The target is a VapC family toxin of a type II toxin-antitoxin system from Ferrovibrio sp.

Target sequence: MLPDFVLDASVAVAWCFGDERNQVLDNLEATLSERTAWVPVHWHGEVLNALYMTERRGRLDPARWPLLLKQLARYPLADDDGLPAMTSRAALDLARQYRLTVYDAAYLELALRRGLPLASLDNALVAAARAAGVETLL

Starting nanobody, numbered sequentially like the target: QVQLQESGGGLVQPGGSLRLSCAASGSISDILPAGWYRQAPGKQREPVAISTKNGLTLYAEPVKGRFTISRDNAQNKVYLQMNSLKPEDTAVYYCWLKVRGAAFPSWGQGTQVTVSS

In silico complex, binder last:
């Protein structure tokens, strides 16, 4: 049985572009047939914003949006149901300790609280996760 | 492969103190995050305190300032010191931790804490 994992927006964005893929990323994507990816609520906006900024820079053809949205909708996601008061205070403490944005610290808080590994391409988040004792998949 | 054994629960008057212990045994290489959860009757299990590998401690708001998590990595133990206990702290308290390389966190069976006059 494969454990679930916390999915950073950076990985989902990389899955949308063939030239950003490698065998490790492809293998992780394939495991989603057998496991669930957990995301904080802001993940959805984060992914859309990253793709939109790529379009604004001329690196994403606007005609691709229907296929991209269909691809993203296929992933087996679970939105985090953590208690707001605990989650917000813990995320702030983690952000301060590891010099992360609060948005990035929310991924770390989710991974700590649920005992899940983290998948991220963000070097600062990966380093913070390892220091806190969250195993990383990438 | 990792077994967690909790101790220190019991009946206590409001304002009293208890210290919970959690002993980990089995194939233990390195304890990563560790923590305590609680579940009151009819409620969902909720986090109480989490200790990161490098010693940052995180607390649920209702217990901050009253509860202290600590760990002894050399003896593979995790503690929860509970001071100024209130009736609303009544719950089954569960220890959990993640060992390096394990697919899933390990959970204890729970220990009852009852705060009642």

All structures and binding effects below were computed, and none is an experimental finding.

The first mutant combined N to L at position 54 with Y to M at position 59, both in the nanobody's CDR2. Predicted binding was much weaker than for the starting design, which remained the incumbent, the best design so far. N54 had hydrogen-bonded to the target's Y98, which a leucine side chain cannot do, while Y59 had only grazed the target's M86. The mutant had no reliable pose, and neither substitution could be blamed separately.

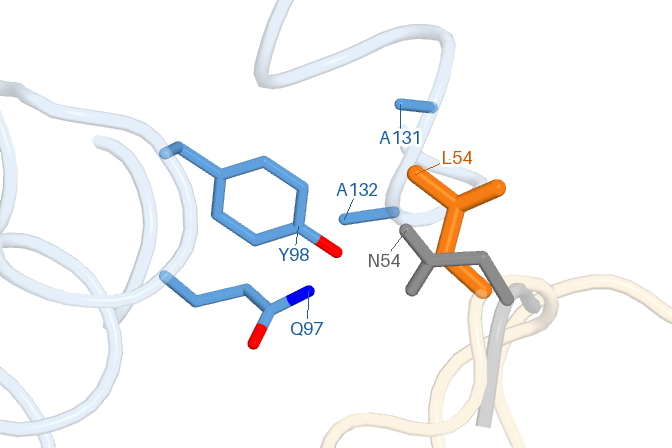
N to L at position 54, overlaid on the earlier pose near Y98 and A131, with the old side chain gray, the new one orange and target residues blue. Only one of the repeated predictions is pictured each time, with dashes for its possible hydrogen bonds; the text follows the consensus of the predictions, so the two can differ.

W to Y at position 96, in CDR3, was predicted to be very harmful. The tryptophan had rested against the target's G115, and with tyrosine no dependable complex emerged. The larger ring may have covered this surface better or supported the nanobody's own loop.

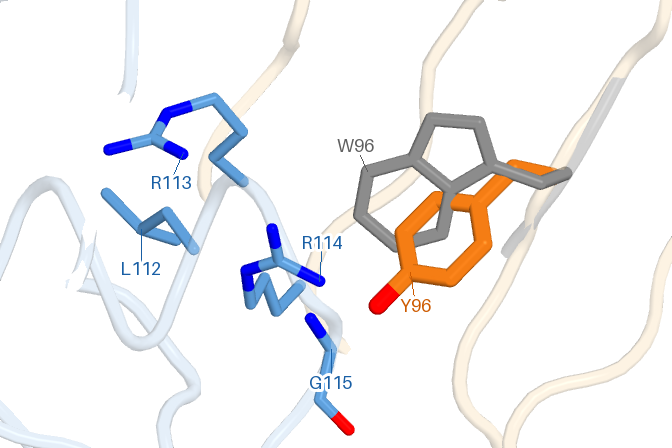
W to Y at position 96, beside target residues R113 and G115.

For K to D at position 53, in CDR2, the predicted effect was strongly negative. K53 had formed a backbone-to-backbone hydrogen bond with the target's A132 and lain against A132 and G133. Aspartate gave no trustworthy pose. Because A132 ends a helix, where exposed carbonyls favor positive charge, the charge reversal may have been unwelcome.

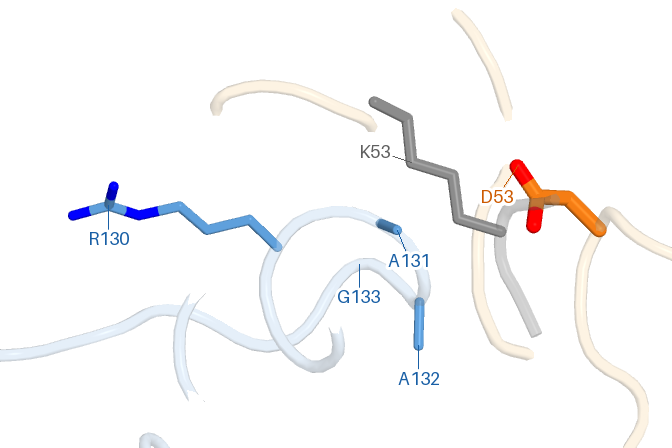
K to D at position 53, near target residues A132 and G133.

L to F at position 56, in CDR2, came with F to Y at position 104, in CDR3. Predicted binding was stronger, and this mutant became the incumbent. F56 kept leucine's contacts with the target's L94 and Q97 and also reached D93, plausibly because a broad ring covers more of that helix. Y104 stayed on the target's P3 but left M1. Elsewhere, the nanobody's T52 gained a hydrogen bond to the target's Y98, while K53 stopped packing against A132. The credit belonged to the pair.

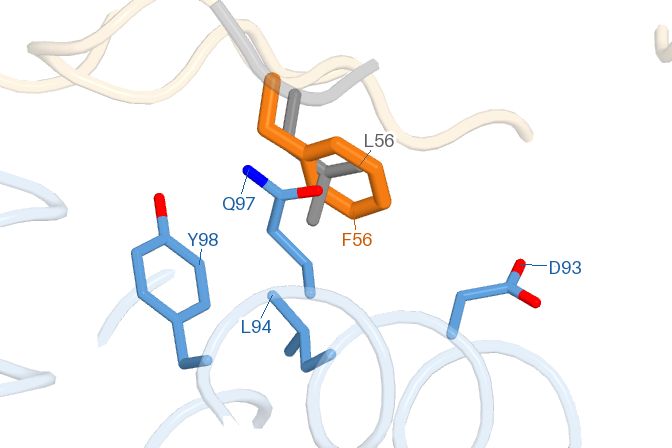
L to F at position 56, alongside target residues D93, L94 and Q97.

Pairing L to I at position 32, in CDR1, with I to V at position 50, in CDR2, was predicted to be highly harmful. L32 had lain against the target's G133 and E135, and I50 against its R113. The mutant could not be placed with confidence. Both substitutions preserved hydrophobicity, so shape or reach probably mattered.

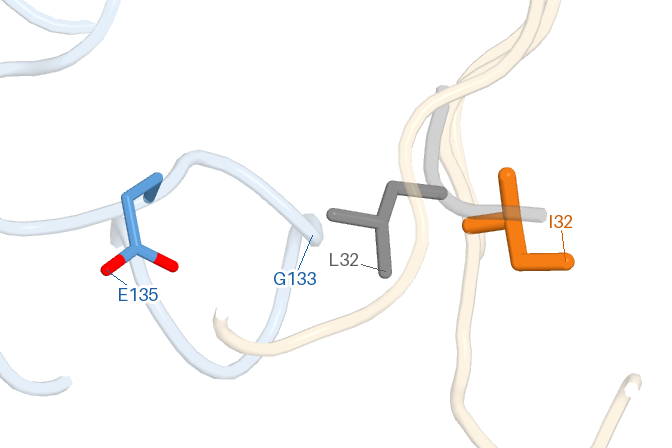
L to I at position 32, next to target residues G133 and E135.

A to G at position 103, in CDR3, was predicted to be helpful and was carried forward. Alanine had pressed on the target's P3, whereas glycine only brushed P3, G115 and P117. The neighboring Y104, however, gained contact with the target's L116. Removing a methyl group may have given the loop room or flexibility to seat that tyrosine.

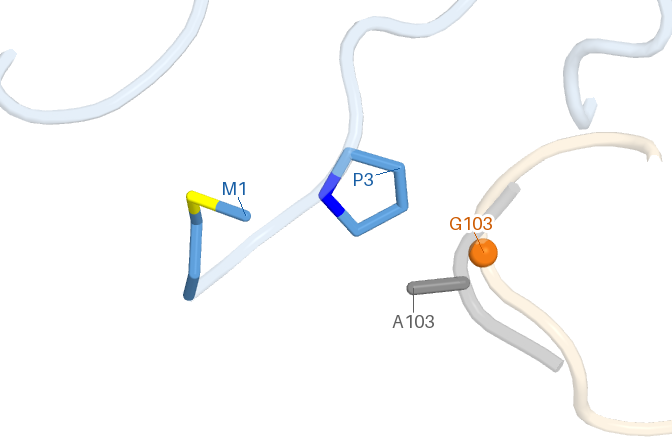
A to G at position 103, near target residues M1 and P3.

With L to R at position 32 and V to L at position 99, in CDR3, predicted binding was far weaker. R32 retained contact with the target's G133 but not E135, despite their opposite charges. L99 lost valine's faint touch on E135, and the nanobody's K98 lost its salt bridge to that same glutamate. Together the substitutions appeared to loosen the hold on this target loop.

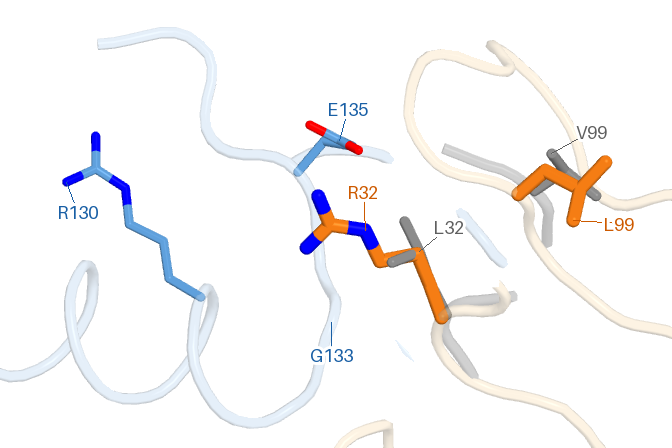
L to R at position 32 and V to L at position 99, around target residues G133 and E135.

L to V at position 32, made alone, had a large negative predicted effect. The shorter valine made no lasting contact with the target, and the salt bridge from the nanobody's K98 to the target's E135 disappeared again. Leucine's particular shape may have helped hold E135 within the lysine's reach.

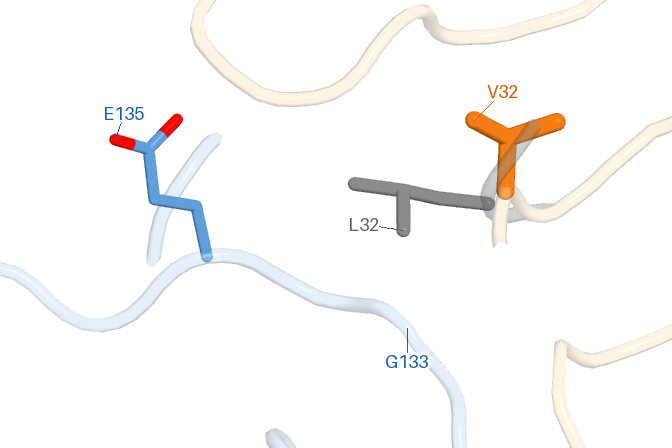
L to V at position 32, facing target residues G133 and E135.

Another mutant carried P to R at position 33, in CDR1, and L to N at position 58, in CDR2. It was predicted to bind much more weakly. P33 had sat against the target's L112 and G133, and L58 against its A90 and L94. No convincing pose remained, possibly because polar side chains suited these nonpolar patches poorly.

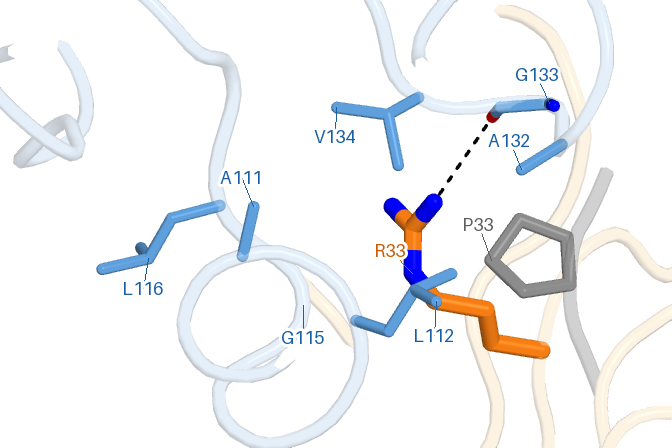
P to R at position 33, among target residues L112, G115 and G133.

The predicted effect of T to R at position 52 with N to H at position 54 was severely negative. In the incumbent, both CDR2 residues hydrogen-bonded to the target's Y98. T52 also touched the target's L112 and A132, and N54 had a backbone hydrogen bond with its A131. The mutant's placement was unreliable, perhaps because larger side chains crowded this close-fitting polar site.

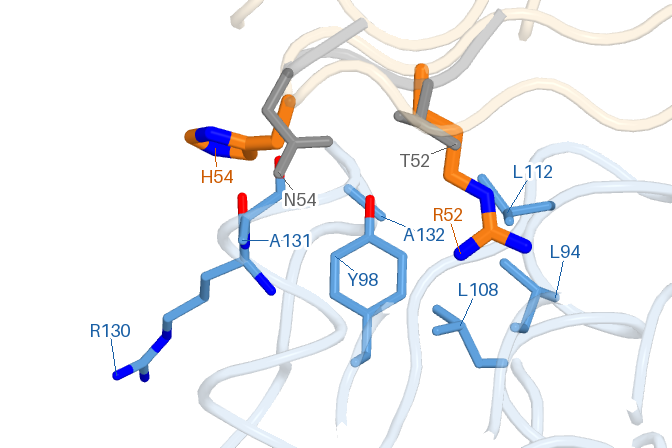
T to R at position 52 and N to H at position 54, overlaid on the earlier pose near target residues Y98, L112 and A131.

A to V at position 34, in CDR1, together with N to D at position 54, had a positive predicted effect, and both entered the incumbent. Neither alanine nor valine at 34 touched the target consistently. D54, similar in size to asparagine, kept the hydrogen bond to the target's Y98 and the packing on Y98 and A131, though not the backbone bond. A carboxylate is a good acceptor for a tyrosine hydroxyl, but the contacts did not explain the gain or show which substitution supplied it.

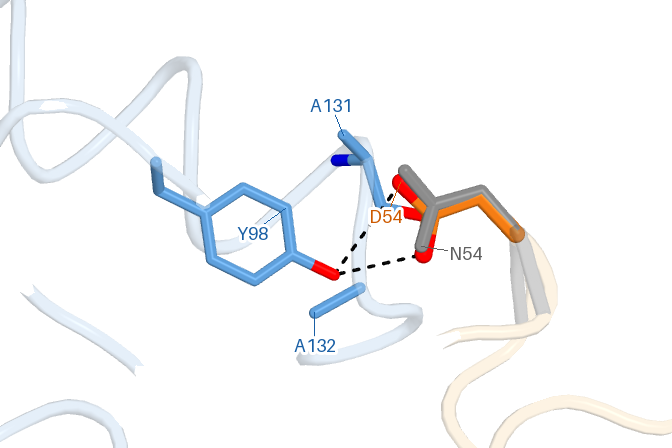
N to D at position 54, beside target residues Y98 and A131.

Predicted binding fell sharply with L to D at position 58 and G to Y at position 101, in CDR3. L58 had covered the target's A90 and L94, and the backbone of G101 had hydrogen-bonded to its E135. No credible complex was obtained. A negative charge on that nonpolar patch, near the target's D93, was one plausible cause, and bulk in place of glycine was another.

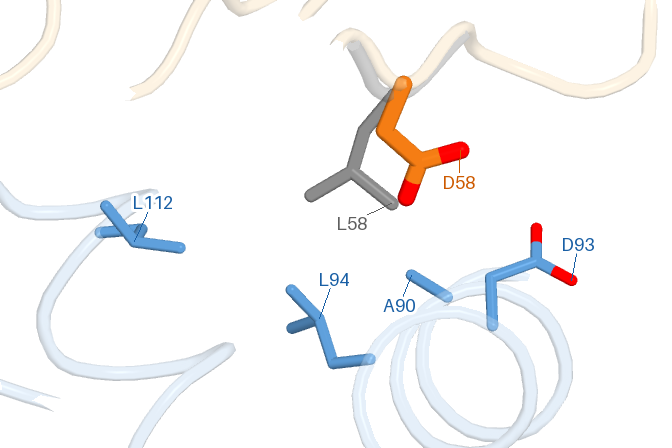
L to D at position 58, overlaid on the earlier pose near target residues A90, D93 and L94.

K to V at position 53 plus W to S at position 96 was predicted to be very harmful. The incumbent's K53 had its backbone bond to the target's A132, while W96 by then only skimmed L112, R113 and G115. The mutant found no settled pose. Losing the positive charge or the large ring could have been responsible, although such light contact left tryptophan's role unclear.

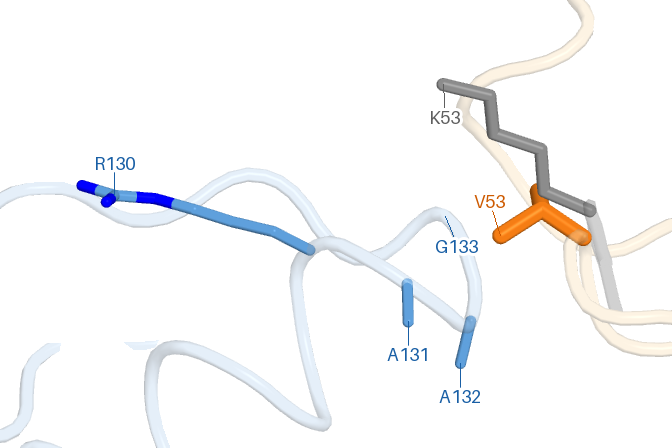
K to V at position 53, overlaid on the earlier pose near target residues A132 and G133.

F to Y at position 56, combined with Y to F at position 104, gave weaker predicted binding. Y56 kept the target's L94 and Q97 but lost D93. F104 touched the target's M1 and P3, giving up tyrosine's contact with L116 and its hydrogen bond to the backbone of D4. A hydroxyl thus seemed useful at 104, though its contribution could not be separated from the change at 56.

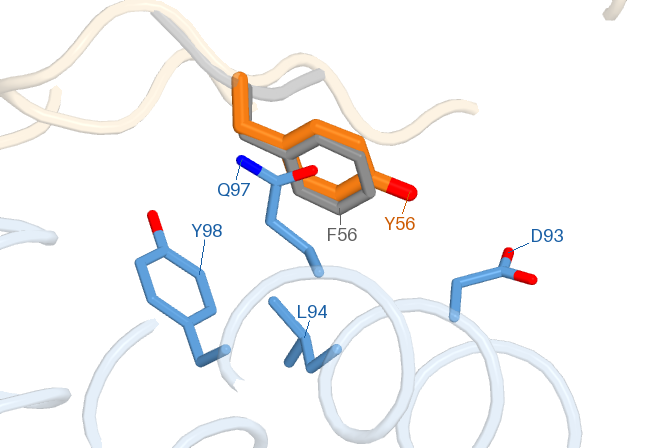
F to Y at position 56, alongside target residues D93, L94 and Q97.

For P to D at position 33 with G to Y at position 103, the predicted effect was heavily negative. The nanobody adopted a different pose. D33 left proline's partners, the target's L112 and G133, and only grazed A124. Y103 lay against the target's S10, V13 and A50, instead of near P3. The original site probably could not accommodate the charge, the bulk or both.

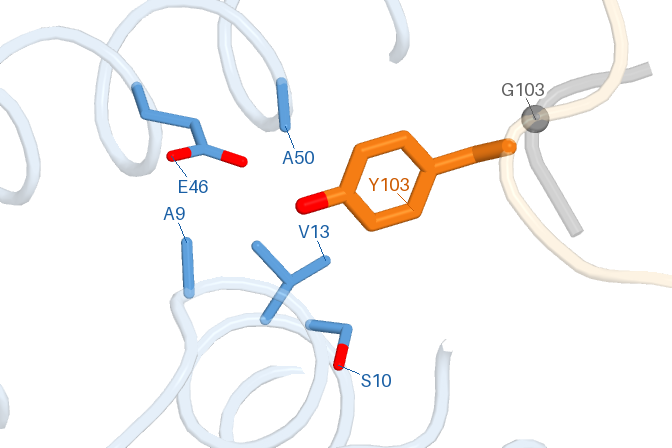
G to Y at position 103, with the old nanobody overlaid on the new pose near target residues S10, V13 and A50.

I to F at position 50 and D to Y at position 54 together made predicted binding much weaker. I50 had been in only light contact with the target's L112 and R113, while D54 had hydrogen-bonded to its Y98. The pose became uncertain, and either aromatic ring may have been too large for its site.

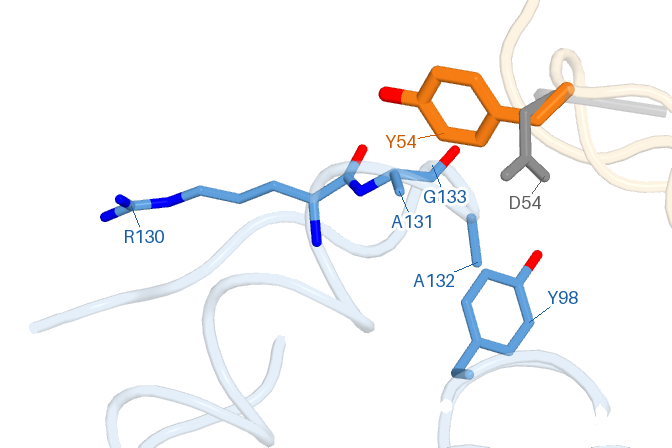
D to Y at position 54, overlaid on the earlier pose near target residues Y98 and A131.

G to N at position 101 with G to R at position 103 was predicted to be harmful. N101 preserved the backbone hydrogen bond to the target's E135, and R103 formed one to the backbone of its M1. However, the nanobody's Y104 lost both its bond to the target's D4 and its packing on L116. The new bond apparently did not compensate for unseating the tyrosine.

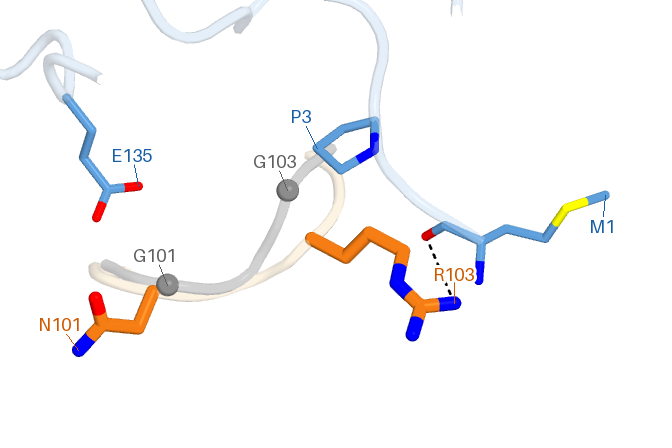
G to N at position 101 and G to R at position 103, near target residues M1, P3 and E135.

The best design overall therefore carried V34, D54, F56, G103 and Y104. Its predicted binding was much stronger than the starting design's, and its interface was modelled with confidence.

Final sequence: QVQLQESGGGLVQPGGSLRLSCAASGSISDILPVGWYRQAPGKQREPVAISTKDGFTLYAEPVKGRFTISRDNAQNKVYLQMNSLKPEDTAVYYCWLKVRGAGYPSWGQGTQVTVSS

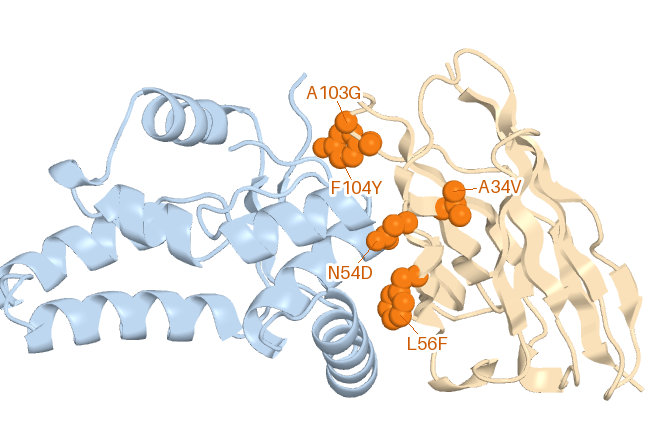
The final complex, with the target pale blue, the nanobody pale orange and side chains that differ from the start as orange spheres.

The predictions favored nonpolar cover for the target helix bearing A90 and L94, supplied by the nanobody's F56 and L58, and small polar partners for the target's Y98, supplied by T52 and D54. Around the target's A132, G133 and E135, they favored leucine at nanobody position 32, proline at 33 and lysine at 53, with K98 providing the salt bridge and G101 a backbone hydrogen bond. In CDR3 they favored keeping W96 and placing glycine at 103 beside a tyrosine at 104, which reached the target's P3, D4 and L116. The framework added salt bridges from E61 and K64 to the target's R89 and D93, and a hydrogen bond from Y37 to the backbone of R113, though these positions were never varied.

The clearest substitutions to avoid were valine at 32, aspartate at 53 and tyrosine at 96, each predicted to be very harmful alone. Evidence from paired substitutions also argued, less firmly, against bulk at 52, 54 or 103 and against polar or charged side chains at 33 or 58.